Biochemist: The site on this target, a response regulatory domain-containing protein from Pseudomonadota, sets exposed hydrophobic side chains among lysines, acids and polar loops. How does a small binder cover the greasy part without stranding the polar groups around it?

The target sequence is: MMSPKKKILVIDDDEAVFGFLHIKIGYLYELVTTTEPELALDLAVSEAPDLVLCDIDMPGKSGGDLAVEFLECEALRHIPFAYLTSFVSPQEVRDLRGNVGGRRGLAKTTQAPEMIQIIEQLLH

The starting minibinder, 72 residues long, is: QSLFGKLSPAQKEVILDIFKKKNPALIDSLLQDFAGDPKLFGRGMEDAVRKSKYFSEAEKERLIAAIKEAFQ

Predicted complex (target, then binder):
Amino acid sequence: MMSPKKKILVIDDDEAVFGFLHIKIGYLYELVTTTEPELALDLAVSEAPDLVLCDIDMPGKSGGDLAVEFLECEALRHIPFAYLTSFVSPQEVRDLRGNVGGRRGLAKTTQAPEMIQIIEQLLH
Amino acid sequence: QSLFGKLSPAQKEVILDIFKKKNPALIDSLLQDFAGDPKLFGRGMEDAVRKSKYFSEAEKERLIAAIKEAFQ
């Protein structure tokens, strides 16, 4: 039996993003998903993901709000947290040295090889 | 330029049926990753549909059949 895949919690109000990500990287990672940011902390506690990818601009509770909540929770603050965004291209993220909105970012349109490299960097 | 625009009508319908509301840049990025290999792309979509918690079991059966027909 192969070792379990690394687990990524994906938070985005658009469920189409989950299908998109599953097709790009689902063969390498287990994706745990929610369209409801208010459920994110409970899911993170129960699922114990190795990485959180969170959309920035969601109705109600923003990705920035969640980033603060994760940092303030002792059980969760060790988990890498990065933004997954449609606001910038992969080149714009690289121009920003990977920093989007004050945190590590990943463009949704990033081609799979680069996306995997960034995720692997975040997991280490 | 759009890789989506070069697909057959049947292939476009399957993609739109799965992704519902479309961001063309996301769809083109996905198609670029598969380098125009319709069999590999189709298998990826089938797996994503099977694992989705956002489709009913009846929708999954219909979508998987449509993928197989359009992207063999």

Structural biologist: We can take that mutant by mutant, comparing each with the current lead. All the structures and binding effects here are computed predictions, with no laboratory measurement behind them.

Biochemist: Begin with Ala48→Leu, in the binder's third helix, where the alanine lies against the target's His22 and Ile23.

Structural biologist: Predicted affinity is lower, and the mutant has no reliable docked arrangement. The helix may sit too close to the target here to accommodate leucine.

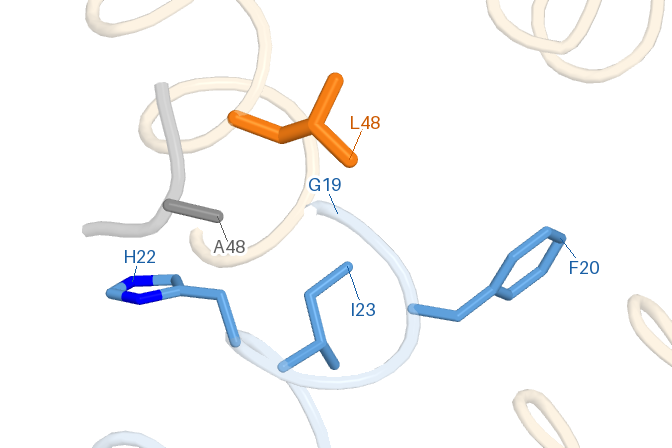
Ala48→Leu near the target's His22 and Ile23, with the old side chain in gray, the new one in orange and target residues in blue. Here and below, any dashes link polar atoms that lie close in one sampled model; the text follows the consensus of the predictions, so the two can differ.

Biochemist: What about Phe19→Leu/Ser29→Arg? Phe19, in helix 1, rests on the target's Phe20 and Ile23. Ser29, in helix 2, hydrogen-bonds to the target's Lys24, Gln111 and Thr109 backbone.

Structural biologist: That is a large predicted loss, with the binder's position left uncertain. Leucine offers less surface, and arginine puts a long cation near the target's lysine. Either could be responsible.

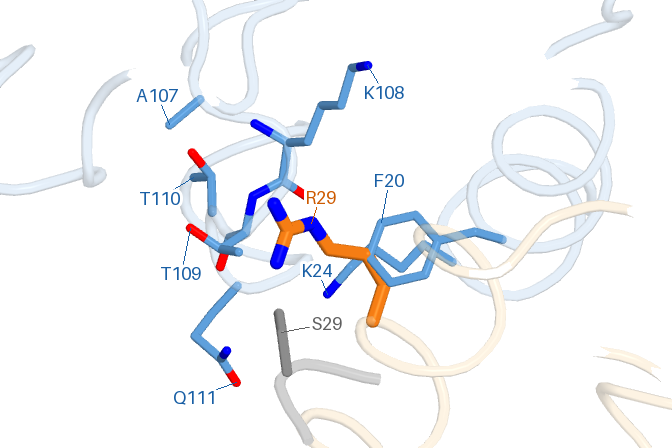
Ser29→Arg, overlaid on the earlier pose, with the target's Phe20, Lys24, Thr109 and Gln111.

Biochemist: Back at the alanine facing the target's His22 and Ile23, how does Ala48→Thr fare?

Structural biologist: It underperforms in silico, again without a trustworthy pose. Polar threonine and nonpolar leucine are both bigger than alanine, which suggests that space is the constraint.

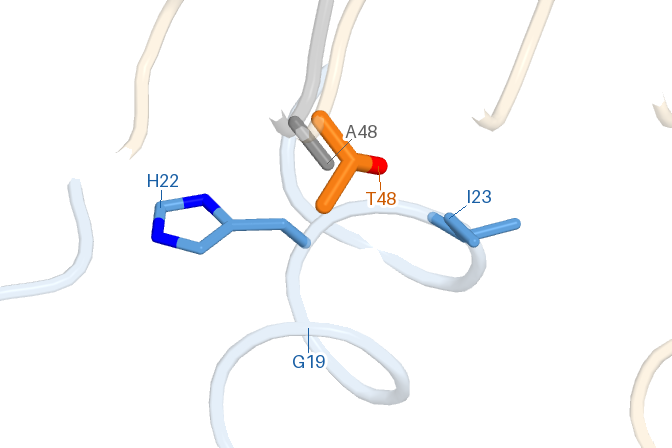
Ala48→Thr beside the target's Gly19, His22 and Ile23.

Biochemist: Leu30, in helix 2, nestles among the target's Phe20, Ile23 and Lys24. What does Leu30→Tyr do?

Structural biologist: Predicted binding is sharply reduced, and no convincing complex emerges. A rigid ring tipped with a hydroxyl probably fits this hydrophobic spot poorly.

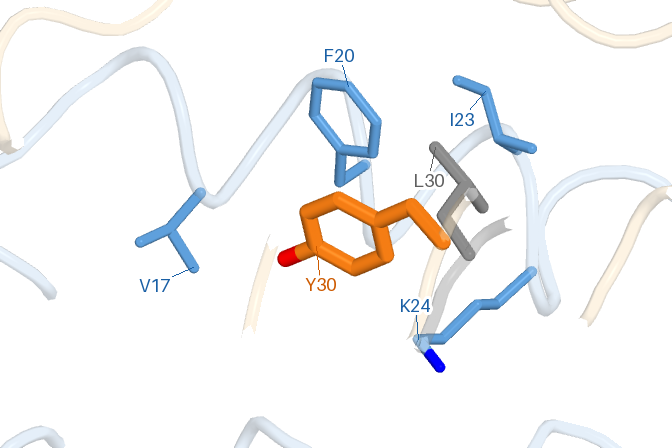
Leu30→Tyr among the target's Val17, Phe20, Ile23 and Lys24.

Biochemist: Take Ser29→Gln/Gln32→Asn. Both original residues hydrogen-bond to the target's Gln111, and the serine also to its Lys24 and Thr109.

Structural biologist: Predicted affinity is much lower, and the docking is unreliable. Lengthening one side chain and shortening the other could misalign those bonds, though I can't separate their effects.

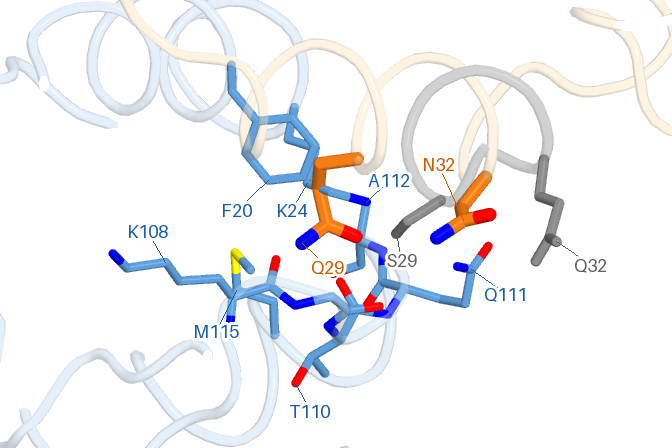
Ser29→Gln/Gln32→Asn, overlaid on the earlier pose, near the target's Lys24, Thr109 and Gln111.

Biochemist: And Phe41→Leu? This helix 3 phenylalanine makes no consistent contact with the target.

Structural biologist: It gives a large predicted gain and becomes the current lead. Leucine only grazes the target's Ile23, hardly enough to explain that. Perhaps the smaller side chain lets the binder's helices settle more favorably.

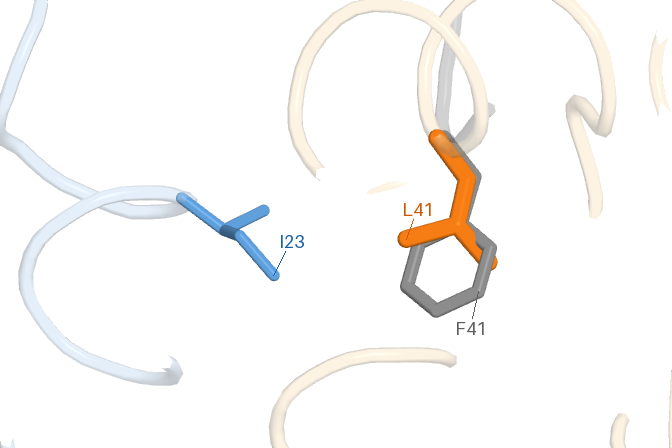
Phe41→Leu with the target's Ile23.

Biochemist: With Leu41 in place, consider Phe19→Met/Leu30→Asp. Phe19 now touches the target's Ala16 and Phe20, while Leu30 still meets its Phe20, Ile23 and Lys24.

Structural biologist: The mutant underperforms badly in silico and finds no dependable binding position. Burying a carboxylate against hydrophobic residues is usually costly, but losing the aromatic ring may matter too.

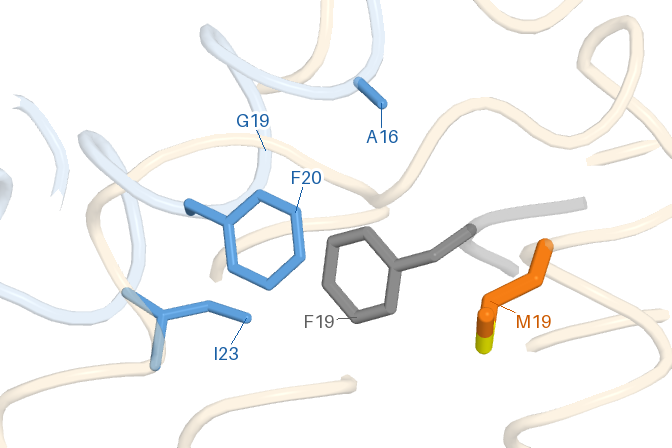
Phe19→Met, overlaid on the earlier pose, near the target's Ala16, Phe20 and Ile23.

Biochemist: Suppose those same residues over the target's Phe20 both stay nonpolar, as in Phe19→Ile/Leu30→Ala?

Structural biologist: Predicted binding is again greatly reduced, with no credible pose. Both replacements are smaller, so together they probably leave the patch underfilled. Hydrophobic character alone seems insufficient.

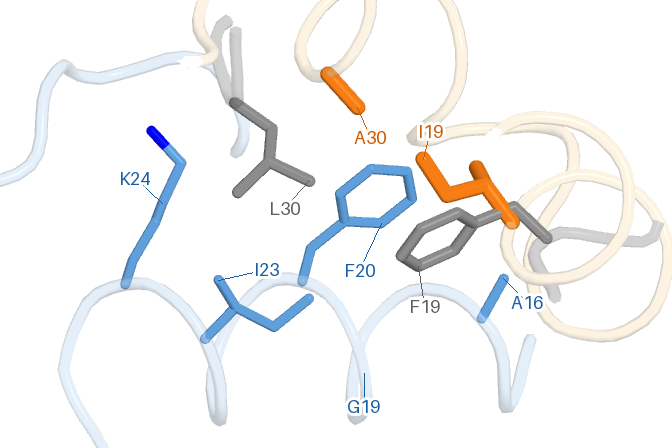
Phe19→Ile/Leu30→Ala, overlaid on the earlier pose, around the target's Phe20, Ile23 and Lys24.

Biochemist: The binder's Lys22 sits in a loop and just brushes the target's Asp14. What comes of Lys22→Leu?

Structural biologist: A predicted loss. Leucine makes no lasting target contact. Binder Gln32 gains a hydrogen bond to the target's Gln111, but binder Ser29, Lys51 and Lys53 lose interactions with the target's Gln111, His22 and Thr33, respectively. The lysine's charge may help near that acidic stretch, even with little direct contact.

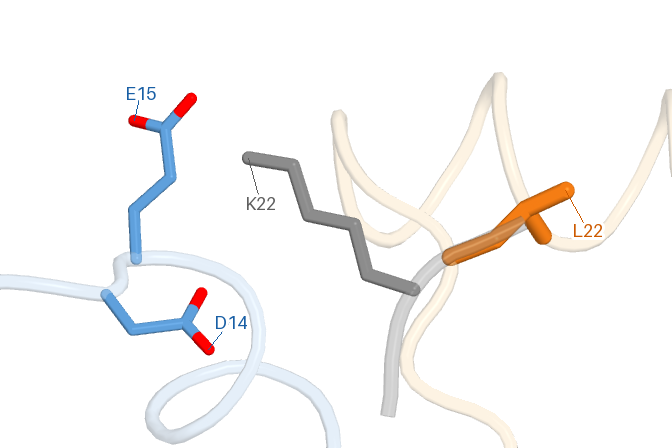
Lys22→Leu near the target's Asp14 and Glu15.

Biochemist: Next is Asp33→Lys, in helix 2. The aspartate forms a salt bridge with the target's Lys24 and hydrogen-bonds to its Ala112 backbone, alongside Gln111.

Structural biologist: Predicted affinity is far lower, and the binder cannot be placed with confidence. Reversing the charge likely turns attraction into repulsion, and it removes a hydrogen-bond acceptor.

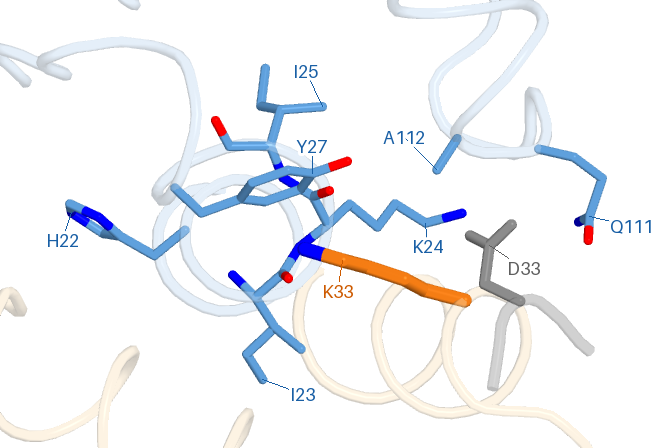
Asp33→Lys, overlaid on the earlier pose, with the target's Lys24, Gln111 and Ala112.

Biochemist: How about Asp28→Glu, at a helix 2 position with no regular target contact?

Structural biologist: It outperforms the current lead in silico and takes its place. Glutamate doesn't engage the target either, although binder Gln32 picks up a hydrogen bond to the target's Gln111. Glutamate generally suits helices better than aspartate, so the benefit may be indirect.

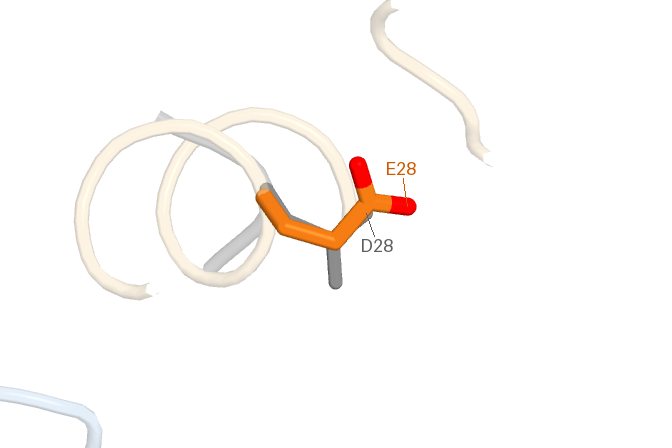
Asp28→Glu, with no target residue close enough to be drawn.

Biochemist: Then Leu26→Met/Gly44→Leu. Leu26, in helix 2, lies on the target's Phe20, Lys108 and Thr109. Gly44, in helix 3, scarcely reaches the target's Ile23.

Structural biologist: Predicted binding is improved, and both changes join Leu41 and Glu28 in the current lead. Met26 contacts the target's Val17, Phe20 and Lys108, and Leu44 settles against its Ile23. Binder Phe34 gains contact with the target's Lys24, while binder Ser29 loses its bonds to Gln111 of the target. Fuller hydrophobic coverage plausibly outweighs that cost, but neither change can claim the credit alone.

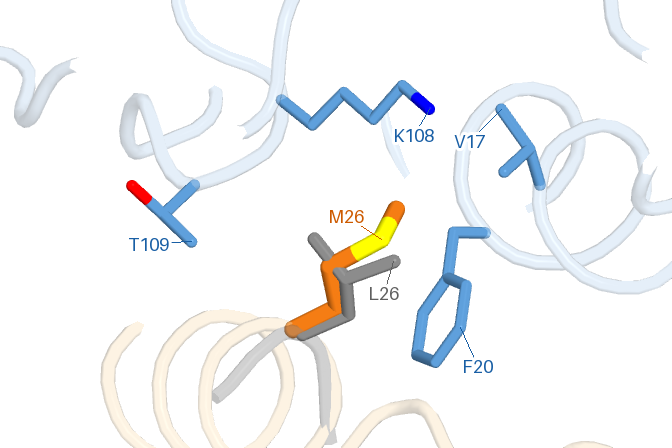
Leu26→Met beside the target's Val17, Phe20, Lys108 and Thr109.

Biochemist: The binder's loop residue Tyr54 spans the target's Glu15, Phe18 and Thr35 and hydrogen-bonds to its Thr33. What happens with Tyr54→His?

Structural biologist: Predicted affinity is lower. Histidine keeps only the Glu15 contact, and binder Asp47 loses its hydrogen bond, and Ala48 its packing, with the target's His22. The shorter ring apparently cannot bridge the surface that tyrosine covers.

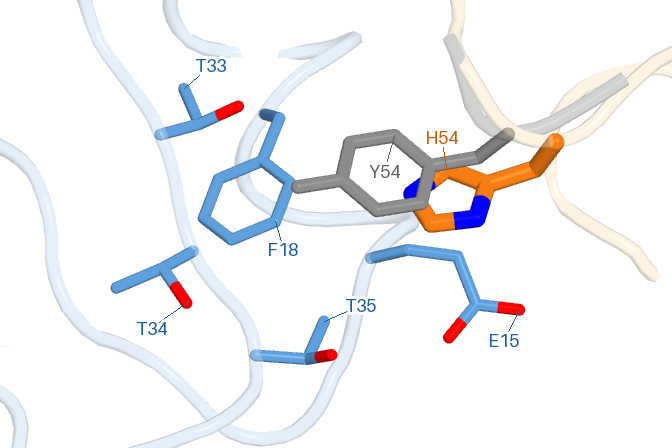
Tyr54→His near the target's Glu15, Phe18, Thr33 and Thr35.

Biochemist: Ile27, in helix 2, leans on the target's Phe20. How does Ile27→Phe compare?

Structural biologist: It brings a large predicted loss. The new ring makes no stable target contact, and binder Asn23 also comes away from the target's Phe20. Isoleucine's compact, branched shape seems to suit this corner better.

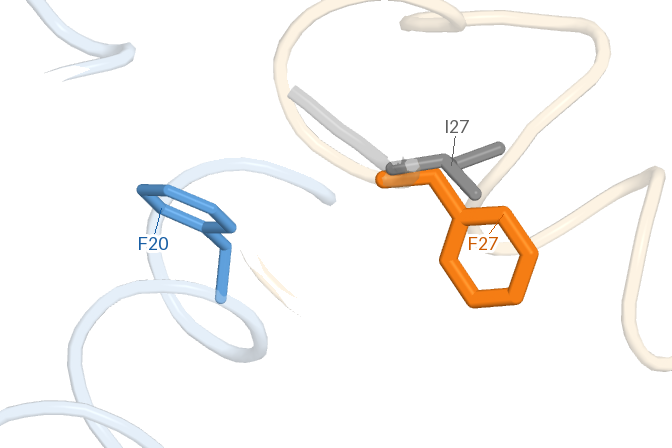
Ile27→Phe with the target's Phe20.

Biochemist: And Met26→Ile, where methionine reaches the target's Val17, Phe20 and Lys108?

Structural biologist: That underperforms in silico. Isoleucine keeps the last two but misses Val17. Binder Ser29 regains a bond to the target's Gln111, while binder Asn23 and Phe34 lose the target's Phe20 and Lys24, respectively. Methionine's reach and flexibility probably give the better fit.

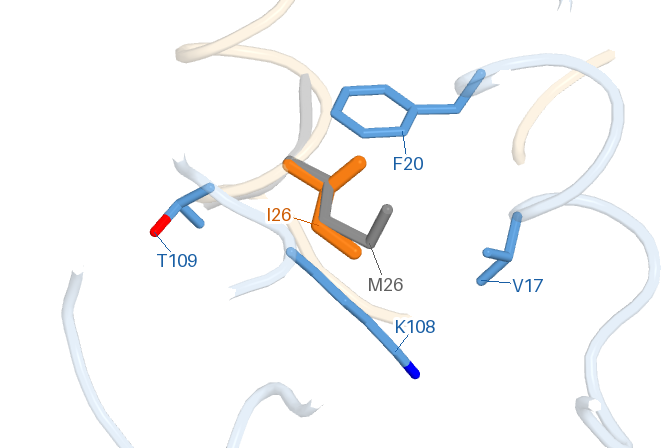
Met26→Ile among the target's Val17, Phe20, Lys108 and Thr109.

Biochemist: Consider Ile27→His/Lys51→Asn. The isoleucine touches the target's Phe20, and the lysine, in helix 3, lies along its His22.

Structural biologist: Predicted binding is strongly reduced. Asn51 still meets the target's His22, but neither His27 nor binder Asn23 holds on to its Phe20. That echoes the phenylalanine mutant and points toward position 27, without clearing the asparagine.

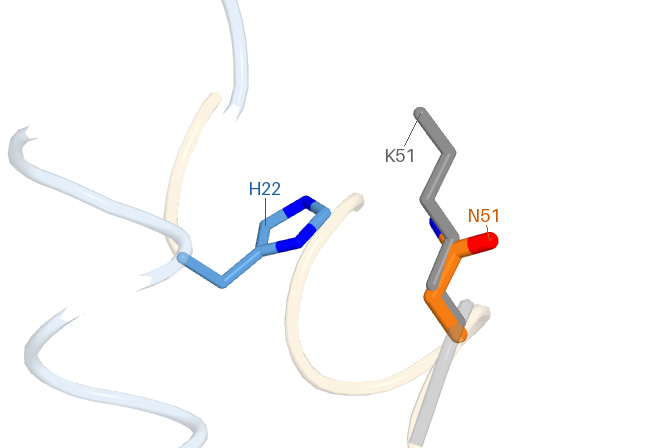
Lys51→Asn beside the target's His22.

Biochemist: What of Met26→Phe/Gln32→Glu? The methionine covers the target's Val17, Phe20 and Lys108, and the glutamine only skims its Gln111.

Structural biologist: Predicted affinity is much lower. Yet Phe26 keeps those partners and adds the target's Thr109, and Glu32 hydrogen-bonds to its Gln111. The contacts don't account for this result, and either change could be the cause.

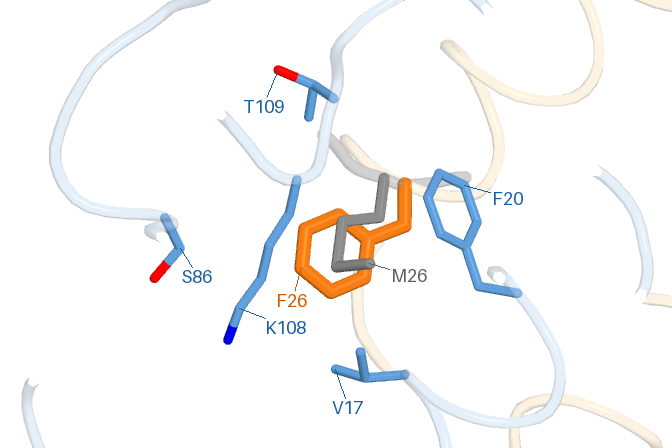
Met26→Phe near the target's Val17, Phe20, Ser86, Lys108 and Thr109.

Biochemist: Now Leu41→Gln, at the helix 3 leucine that lightly touches the target's Ile23?

Structural biologist: It underperforms by a wide margin in silico. Glutamine has no persistent target contact, and the interface rearranges. Binder Leu44 moves from the target's Ile23 to its Tyr27, and binder Phe19 and Phe34 lose the target's Gly19 and Lys24, respectively, despite new contacts from binder Ala48 and Val49. Since leucine beats both phenylalanine and glutamine, I infer that a medium-sized hydrophobic residue here supports the binding face.

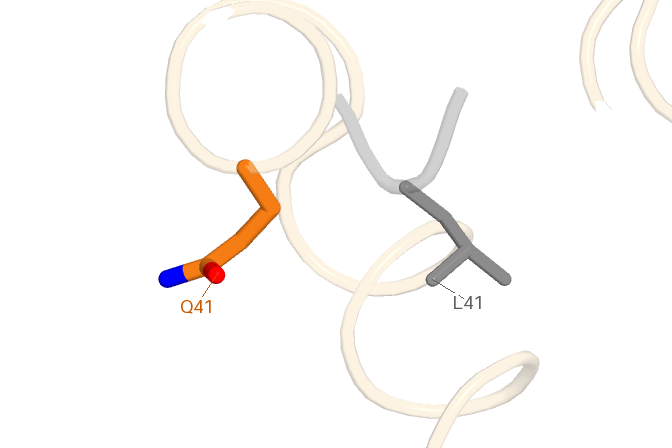
Leu41→Gln, with the old binder overlaid on the new pose and no target residue close enough to be drawn.

Biochemist: Which design comes out best overall?

Structural biologist: The one carrying Leu26→Met/Asp28→Glu/Phe41→Leu/Gly44→Leu. Its predicted affinity is far higher than the starting design's, and its interface is modelled with confidence.

Its sequence is: QSLFGKLSPAQKEVILDIFKKKNPAMIESLLQDFAGDPKLLGRLMEDAVRKSKYFSEAEKERLIAAIKEAFQ

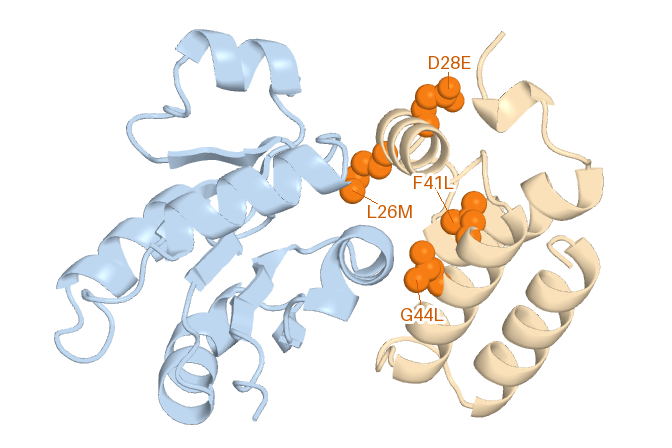
The whole final complex, with the target in pale blue, the binder in pale orange and the side chains that differ from the start as orange spheres.

Biochemist: So what does this target want from a binder?

Structural biologist: The predictions favor closely fitted hydrophobic cover over the target's Phe20 and Ile23. The binder supplies it with aromatic Phe19 and Phe34, flexible Met26, and aliphatic Ile27, Leu30, Leu44 and Met45. Position 48 does best small, and leucine at 41 and glutamate at 28 seem to help indirectly.

Around that patch, they favor the binder's Asp33 and small, polar Ser29 facing the target's Lys24 and nearby loop backbone, Asp47 bonding to the target's His22, Tyr54 reaching its Phe18 and Thr33, and Lys22 near its Asp14. Support for Phe19 and Ser29 comes from paired changes, and Phe34, Met45 and Asp47 are judged on contacts alone.

They argue against extra bulk at binder position 48, rings at 27 or 30, a positive charge at 33, a polar residue at 41, and shrinking the side chains at 19 and 30 together.